Reading a nanobody interface with a fungal ABM domain

A lone tryptophan sits among the loops and strand residues that form this site on an ABM domain-containing protein from Sordariomycetes. The binder is a nanobody of 122 residues. All structures here are computer predictions, and every outcome is calculated from the modelled interface rather than measured.

Target sequence: MFVLVPLCDVPSREKSDRLLELIARIAPFTARSEPECRAYAWFRNAEDTDAVPGHWVRGIEVYETQEANRETHRAGEAYREFRAAVAAEGLLNGYPDMRFWRATGVGFLTRAPINMMADREATKNQYIIVQDLSPKQGAKSKVLDTLGSVVNSVESVSSVGSFWVLERENKEDGDDVIVFARFDCKNSYEAFMATDAGQTWKTVGDLCQAALTTTWTEAGIGFLGR

Starting nanobody: QVQLQESGGGLVQAGGSLRLSCAASGNIIGLFPTGWYRQAPGKERELVAGITSGGSTNYADSVKGRFTISRDNAKNTVYLQMNSLKPEDTAVYYCAVLIGRTGFDSNHARYWGQGTQVTVSS

Numbering runs sequentially along each chain, without an antibody numbering scheme. Mutations are always in the binder, and each step is compared with the best design so far.

Problem. The binder's Gly100, in CDR3, forms a backbone hydrogen bond with the target's Asp97. Is Gly100 to Lys predicted to be beneficial, detrimental, or neutral?

Solution. Detrimental. The variant has no reliable modelled pose and is dropped. Lysine might seem a match for aspartate, but a backbone lying this close to the target may leave little room for a side chain.

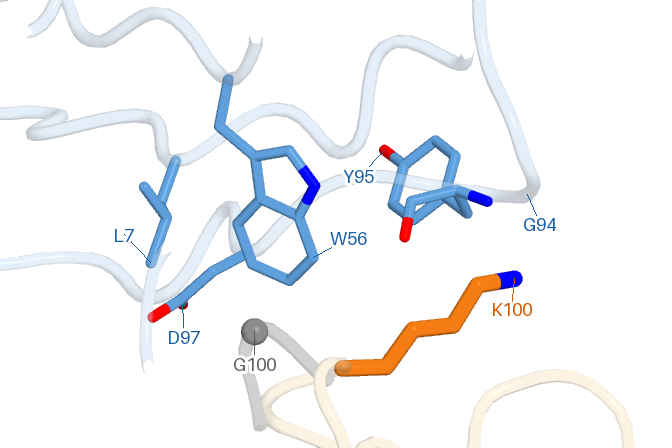
Gly100 to Lys, overlaid on the earlier pose near the target's Trp56, Tyr95 and Asp97, with the old side chain gray, the new one orange and target residues blue. Only one of the repeated predictions is pictured each time, with dashes for its possible hydrogen bonds; the discussion ignores those that don't recur across predictions.

Problem. Arg110, in CDR3, hydrogen bonds to the backbone of the target's Asp50 and rests against Pro53 and the tryptophan, Trp56. Does the Arg110 to Asp variant hold on more tightly in the model?

Solution. Seemingly yes, and it becomes the best design so far. Asp110 lies against the target's Trp56 and Asp9, despite sharing the latter's charge. The binder's Val2 gains a backbone hydrogen bond with Asp50, while its Gln1, Arg101 and Thr102 lose contacts with Asp50, Tyr95 and Arg99, respectively. The shorter side chain may let the binder settle differently, but these contacts do not clearly explain the gain.

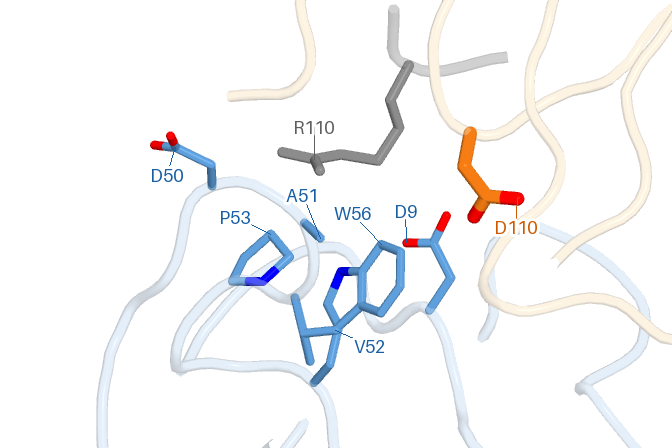
Arg110 to Asp, with the target's Asp9, Asp50, Pro53 and Trp56.

Problem. Arg101, in CDR3, starts out in a salt bridge with the target's Asp9, but in the current model only grazes the loop from Asn93 to Asp97. Is Arg101 to Trp predicted to improve binding?

Solution. No, predicted binding is far worse, and Arg101 stays. No convincing complex emerges. A rigid, uncharged ring probably suits this polar spot less well than a flexible, positive arginine.

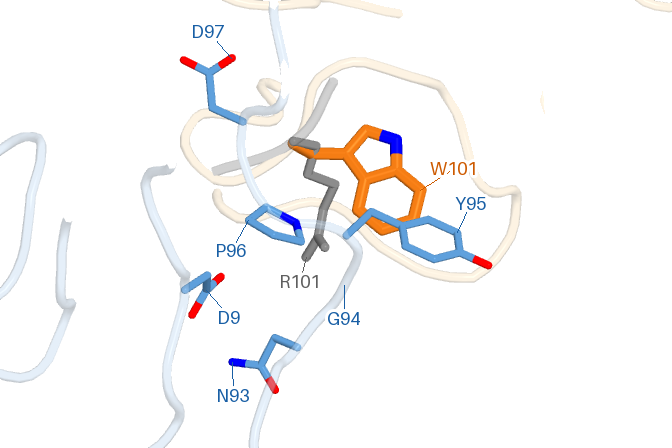
Arg101 to Trp, with the target's Asp9 and Asn93 through Asp97.

Problem. Leu31, in CDR1, nestles against the target's strand residues Asp132 to Ser134 and Ala210 to Leu212. Your budget covers only variants predicted to improve binding. Does Leu31 to Val qualify?

Solution. It doesn't; predicted binding falls sharply, and the docking becomes uncertain. Valine is also hydrophobic, but it is shorter and branches nearer the backbone, so it probably cannot fill the space across both strands. Leu31 stays.

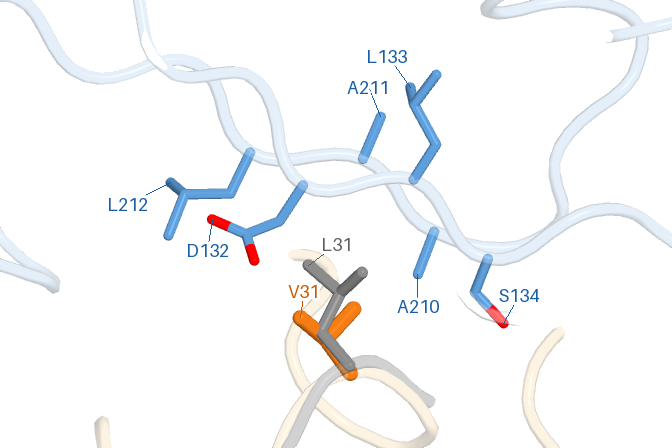
Leu31 to Val, overlaid on the earlier pose by the target's Asp132 to Ser134 and Ala210 to Leu212.

Problem. Ser53, in CDR2, hydrogen bonds to the target's Asp176. Is Ser53 to Glu expected to increase affinity?

Solution. No; a large decrease is expected, so Ser53 stays. The variant cannot be placed with confidence. Glutamate replaces a small hydrogen bond donor with a longer, negative group that Asp176 would likely repel.

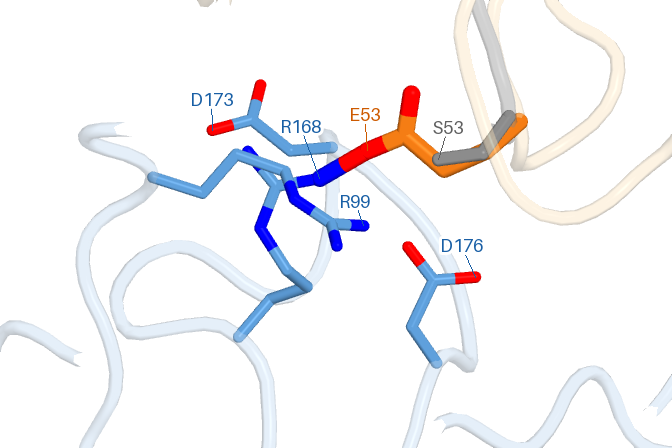
Ser53 to Glu, with the target's Arg99, Arg168, Asp173 and Asp176.

Problem. Ile99, in CDR3, sits against the target's Ala51 and Trp56. Which label fits the prediction for Ile99 to Leu: beneficial, detrimental, or neutral?

Solution. Strongly detrimental, and the mutation is discarded. No dependable pose results. The two residues are isomers, which suggests that isoleucine's branching matters, either for fitting against Trp56 or for shaping the binder's loop.

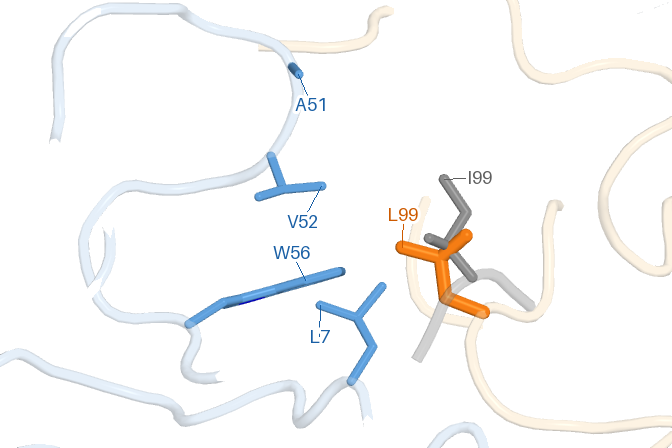
Ile99 to Leu, with the target's Leu7, Ala51, Val52 and Trp56.

Problem. In CDR1, Asn27 leans on the target's Ala210, and Leu31 spans the strands around Leu133 and Ala211. Does a variant combining Asn27 to Met with Leu31 to Val grip more tightly in the model?

Solution. Seemingly not; its predicted grip loosens greatly, and neither mutation is kept. The pose is unresolved. Val31 alone already does comparable damage, so methionine offers no evident rescue, and its own effect is unknown.

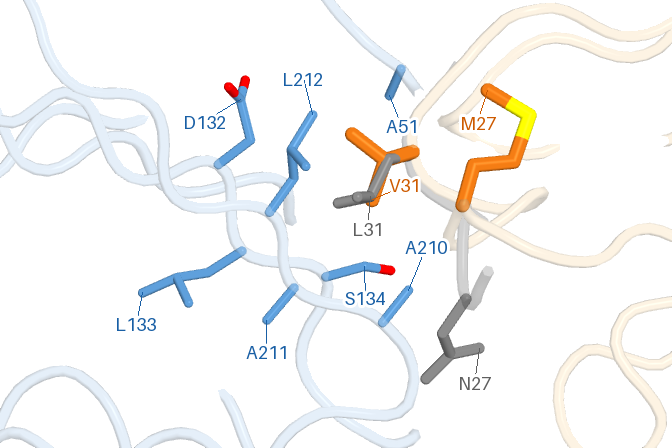
Asn27 to Met and Leu31 to Val, overlaid on the earlier pose near the target's Leu133, Ala210 and Leu212.

Problem. Also in CDR1, the backbone of Gly30 hydrogen bonds to the target's Ser134, and Phe32 presses on Leu212. Are Gly30 to Lys and Phe32 to Val together predicted to improve binding?

Solution. No, they make predicted binding much worse, and both are dropped. The model finds no trustworthy arrangement. Lysine may crowd the strands, or valine may leave a gap beside Leu212; the pair cannot separate these possibilities.

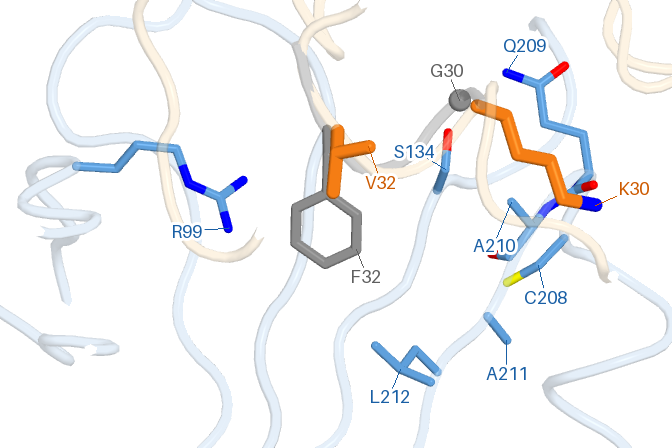
Gly30 to Lys and Phe32 to Val, overlaid on the earlier pose near the target's Ser134, Gln209 and Leu212.

Problem. Gly100 still makes its backbone hydrogen bond with the target's Asp97. On a budget reserved for predicted improvements, does Gly100 to Asn qualify?

Solution. It doesn't; computed binding drops steeply, with no credible pose, and Gly100 stays. Both a long, charged residue and a smaller, neutral one do poorly here, suggesting a need for glycine's minimal size or backbone freedom.

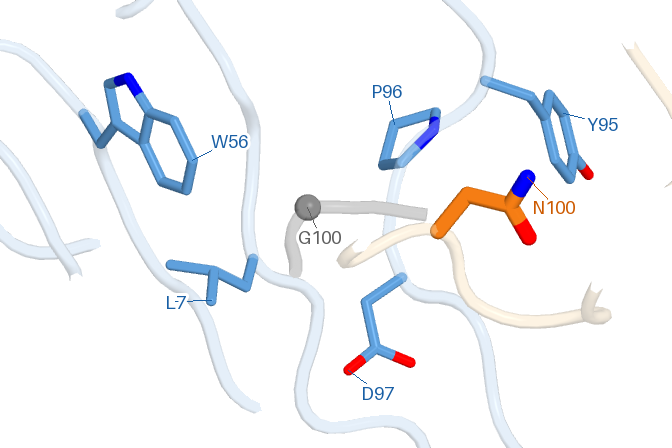
Gly100 to Asn, overlaid on the earlier pose near the target's Trp56, Tyr95 and Asp97.

Problem. The ring of Phe32 contacts the target's Leu212. Is Phe32 to Tyr expected to raise affinity?

Solution. No; a decrease is expected, and Phe32 is retained. Tyr32 only skims the target's Leu7, Asp97, Arg99, Asp132 and Leu212. The binder's Gly100 gains a backbone hydrogen bond with Met98, but Leu31 loses its packing on Ser134. The added hydroxyl may nudge CDR1 out of its close fit.

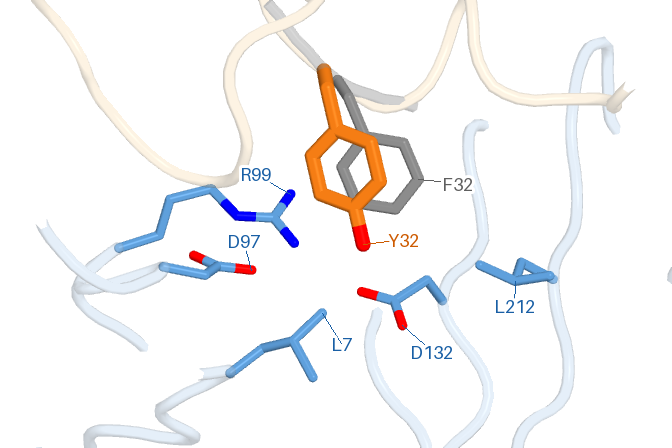
Phe32 to Tyr, with the target's Leu7, Asp97, Arg99, Asp132 and Leu212.

Problem. Gly30 bonds through its backbone to the target's Ser134, while Gly54, in CDR2, brushes Asp173 and Gly174. Is Gly30 to Arg plus Gly54 to Arg predicted to be beneficial, detrimental, or neutral?

Solution. Severely detrimental, so both glycines stay. The complex has no well-defined pose. Arginine could in principle pair with nearby target aspartates, but its bulk may be too much at either position. Neither mutation can be singled out.

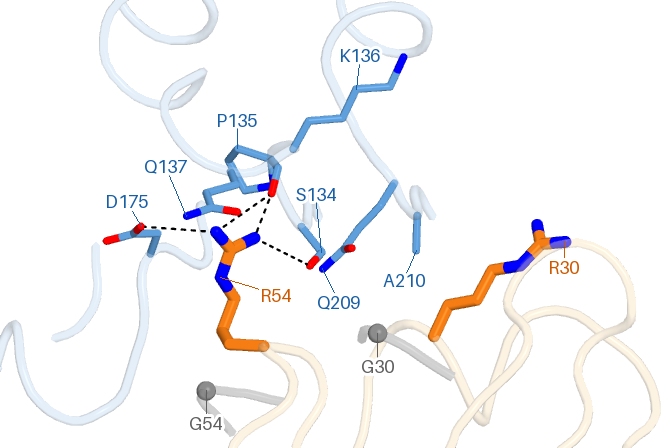
Gly30 to Arg and Gly54 to Arg, with the target's Ser134, Lys136, Asp175 and Gln209.

Problem. Ile99 remains against the target's Ala51 and Trp56. Does the Ile99 to Trp variant hold the target more firmly in the model?

Solution. Seemingly not; the predicted hold is far weaker, and Ile99 stays. Again the placement is unreliable. Taken with the leucine result, this suggests that shape counts for more here than hydrophobic area.

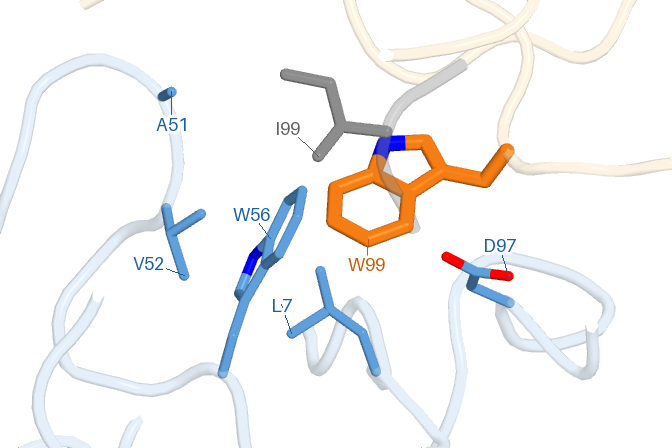
Ile99 to Trp, overlaid on the earlier pose near the target's Ala51, Val52 and Trp56.

Problem. His108, in CDR3, lies against the target's Asn93 and hydrogen bonds to its backbone. Is His108 to Ser predicted to improve binding?

Solution. Yes, and Ser108 joins Asp110 in the best design so far. Serine makes only glancing contact with Asn93, but the binder's Arg101 now packs there, and its Thr102 gains a backbone hydrogen bond with the target's Tyr95. Removing the ring may let the rest of CDR3 move closer.

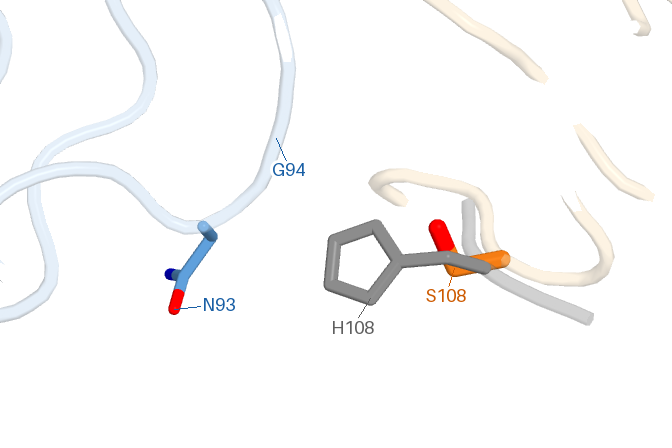
His108 to Ser, with the target's Asn93 and Gly94.

Problem. Gly30 has its backbone bond to the target's Ser134. Thr102, in CDR3, lies against Tyr95, pairs backbones with Tyr95 and Pro96, and also hydrogen bonds to the Pro96 and Met98 backbone. If only predicted gains are funded, does Gly30 to Ala with Thr102 to Gln qualify?

Solution. It qualifies; predicted binding goes up, and both mutations are kept. Ala30 trades the Ser134 bond for packing on the target's Gln209. Gln102 keeps the backbone pairing, the Tyr95 packing and the Met98 bond, gives up the extra Pro96 bond, and now lies along Met98 and Arg99. The binder's Gly100 gains a backbone bond with the target's Asp9, and Asp110 packs against that residue. Added surface contact may explain the gain, but neither mutation can claim it alone.

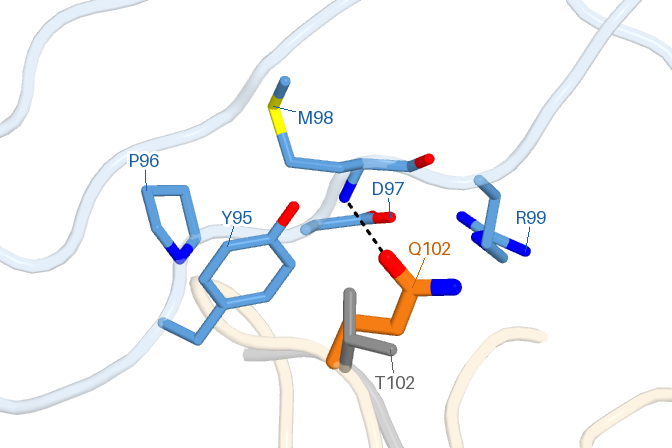
Thr102 to Gln, with the target's Tyr95 through Arg99.

The best design overall carries Gly30 to Ala, Thr102 to Gln, His108 to Ser and Arg110 to Asp. Its modelled interface is confident, and it is predicted to bind far better than the starting nanobody.

Final nanobody: QVQLQESGGGLVQAGGSLRLSCAASGNIIALFPTGWYRQAPGKERELVAGITSGGSTNYADSVKGRFTISRDNAKNTVYLQMNSLKPEDTAVYYCAVLIGRQGFDSNSADYWGQGTQVTVSS

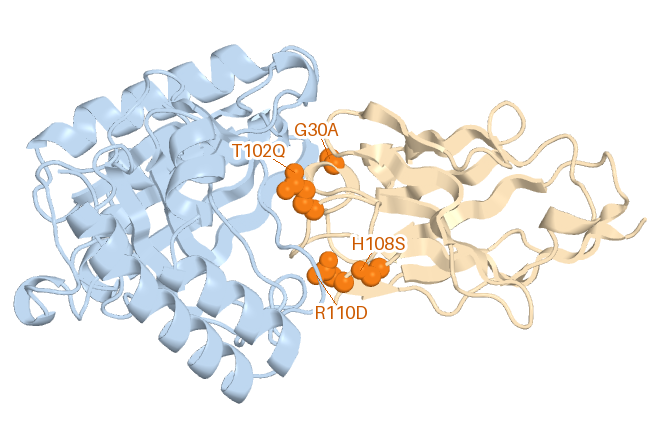
The whole final complex, with the target pale blue, the binder pale orange and side chains that differ from the start as orange spheres.

For this target, the predictions favor closely fitted hydrophobic side chains: the binder's Leu31 across the strands, Phe32 on Leu212, and Ile99 against Ala51 and Trp56. They also favor glycine at binder position 100, arginine at 101 for a salt bridge with the target's Asp9, and a small hydrogen bond donor at 53 facing Asp176. The shorter polar residues Ser108 and Asp110 beat the originals, while Ala30 and Gln102 are supported only as a pair, with Gln102 following the target's backbone from Tyr95 onward.

The predictions argue against even conservative swaps at binder positions 31, 32 and 99, a side chain at 100, a bulky ring at 101 and a negative charge at 53. Long positive residues at 30 and 54 also look unpromising, though they appear only alongside another mutation.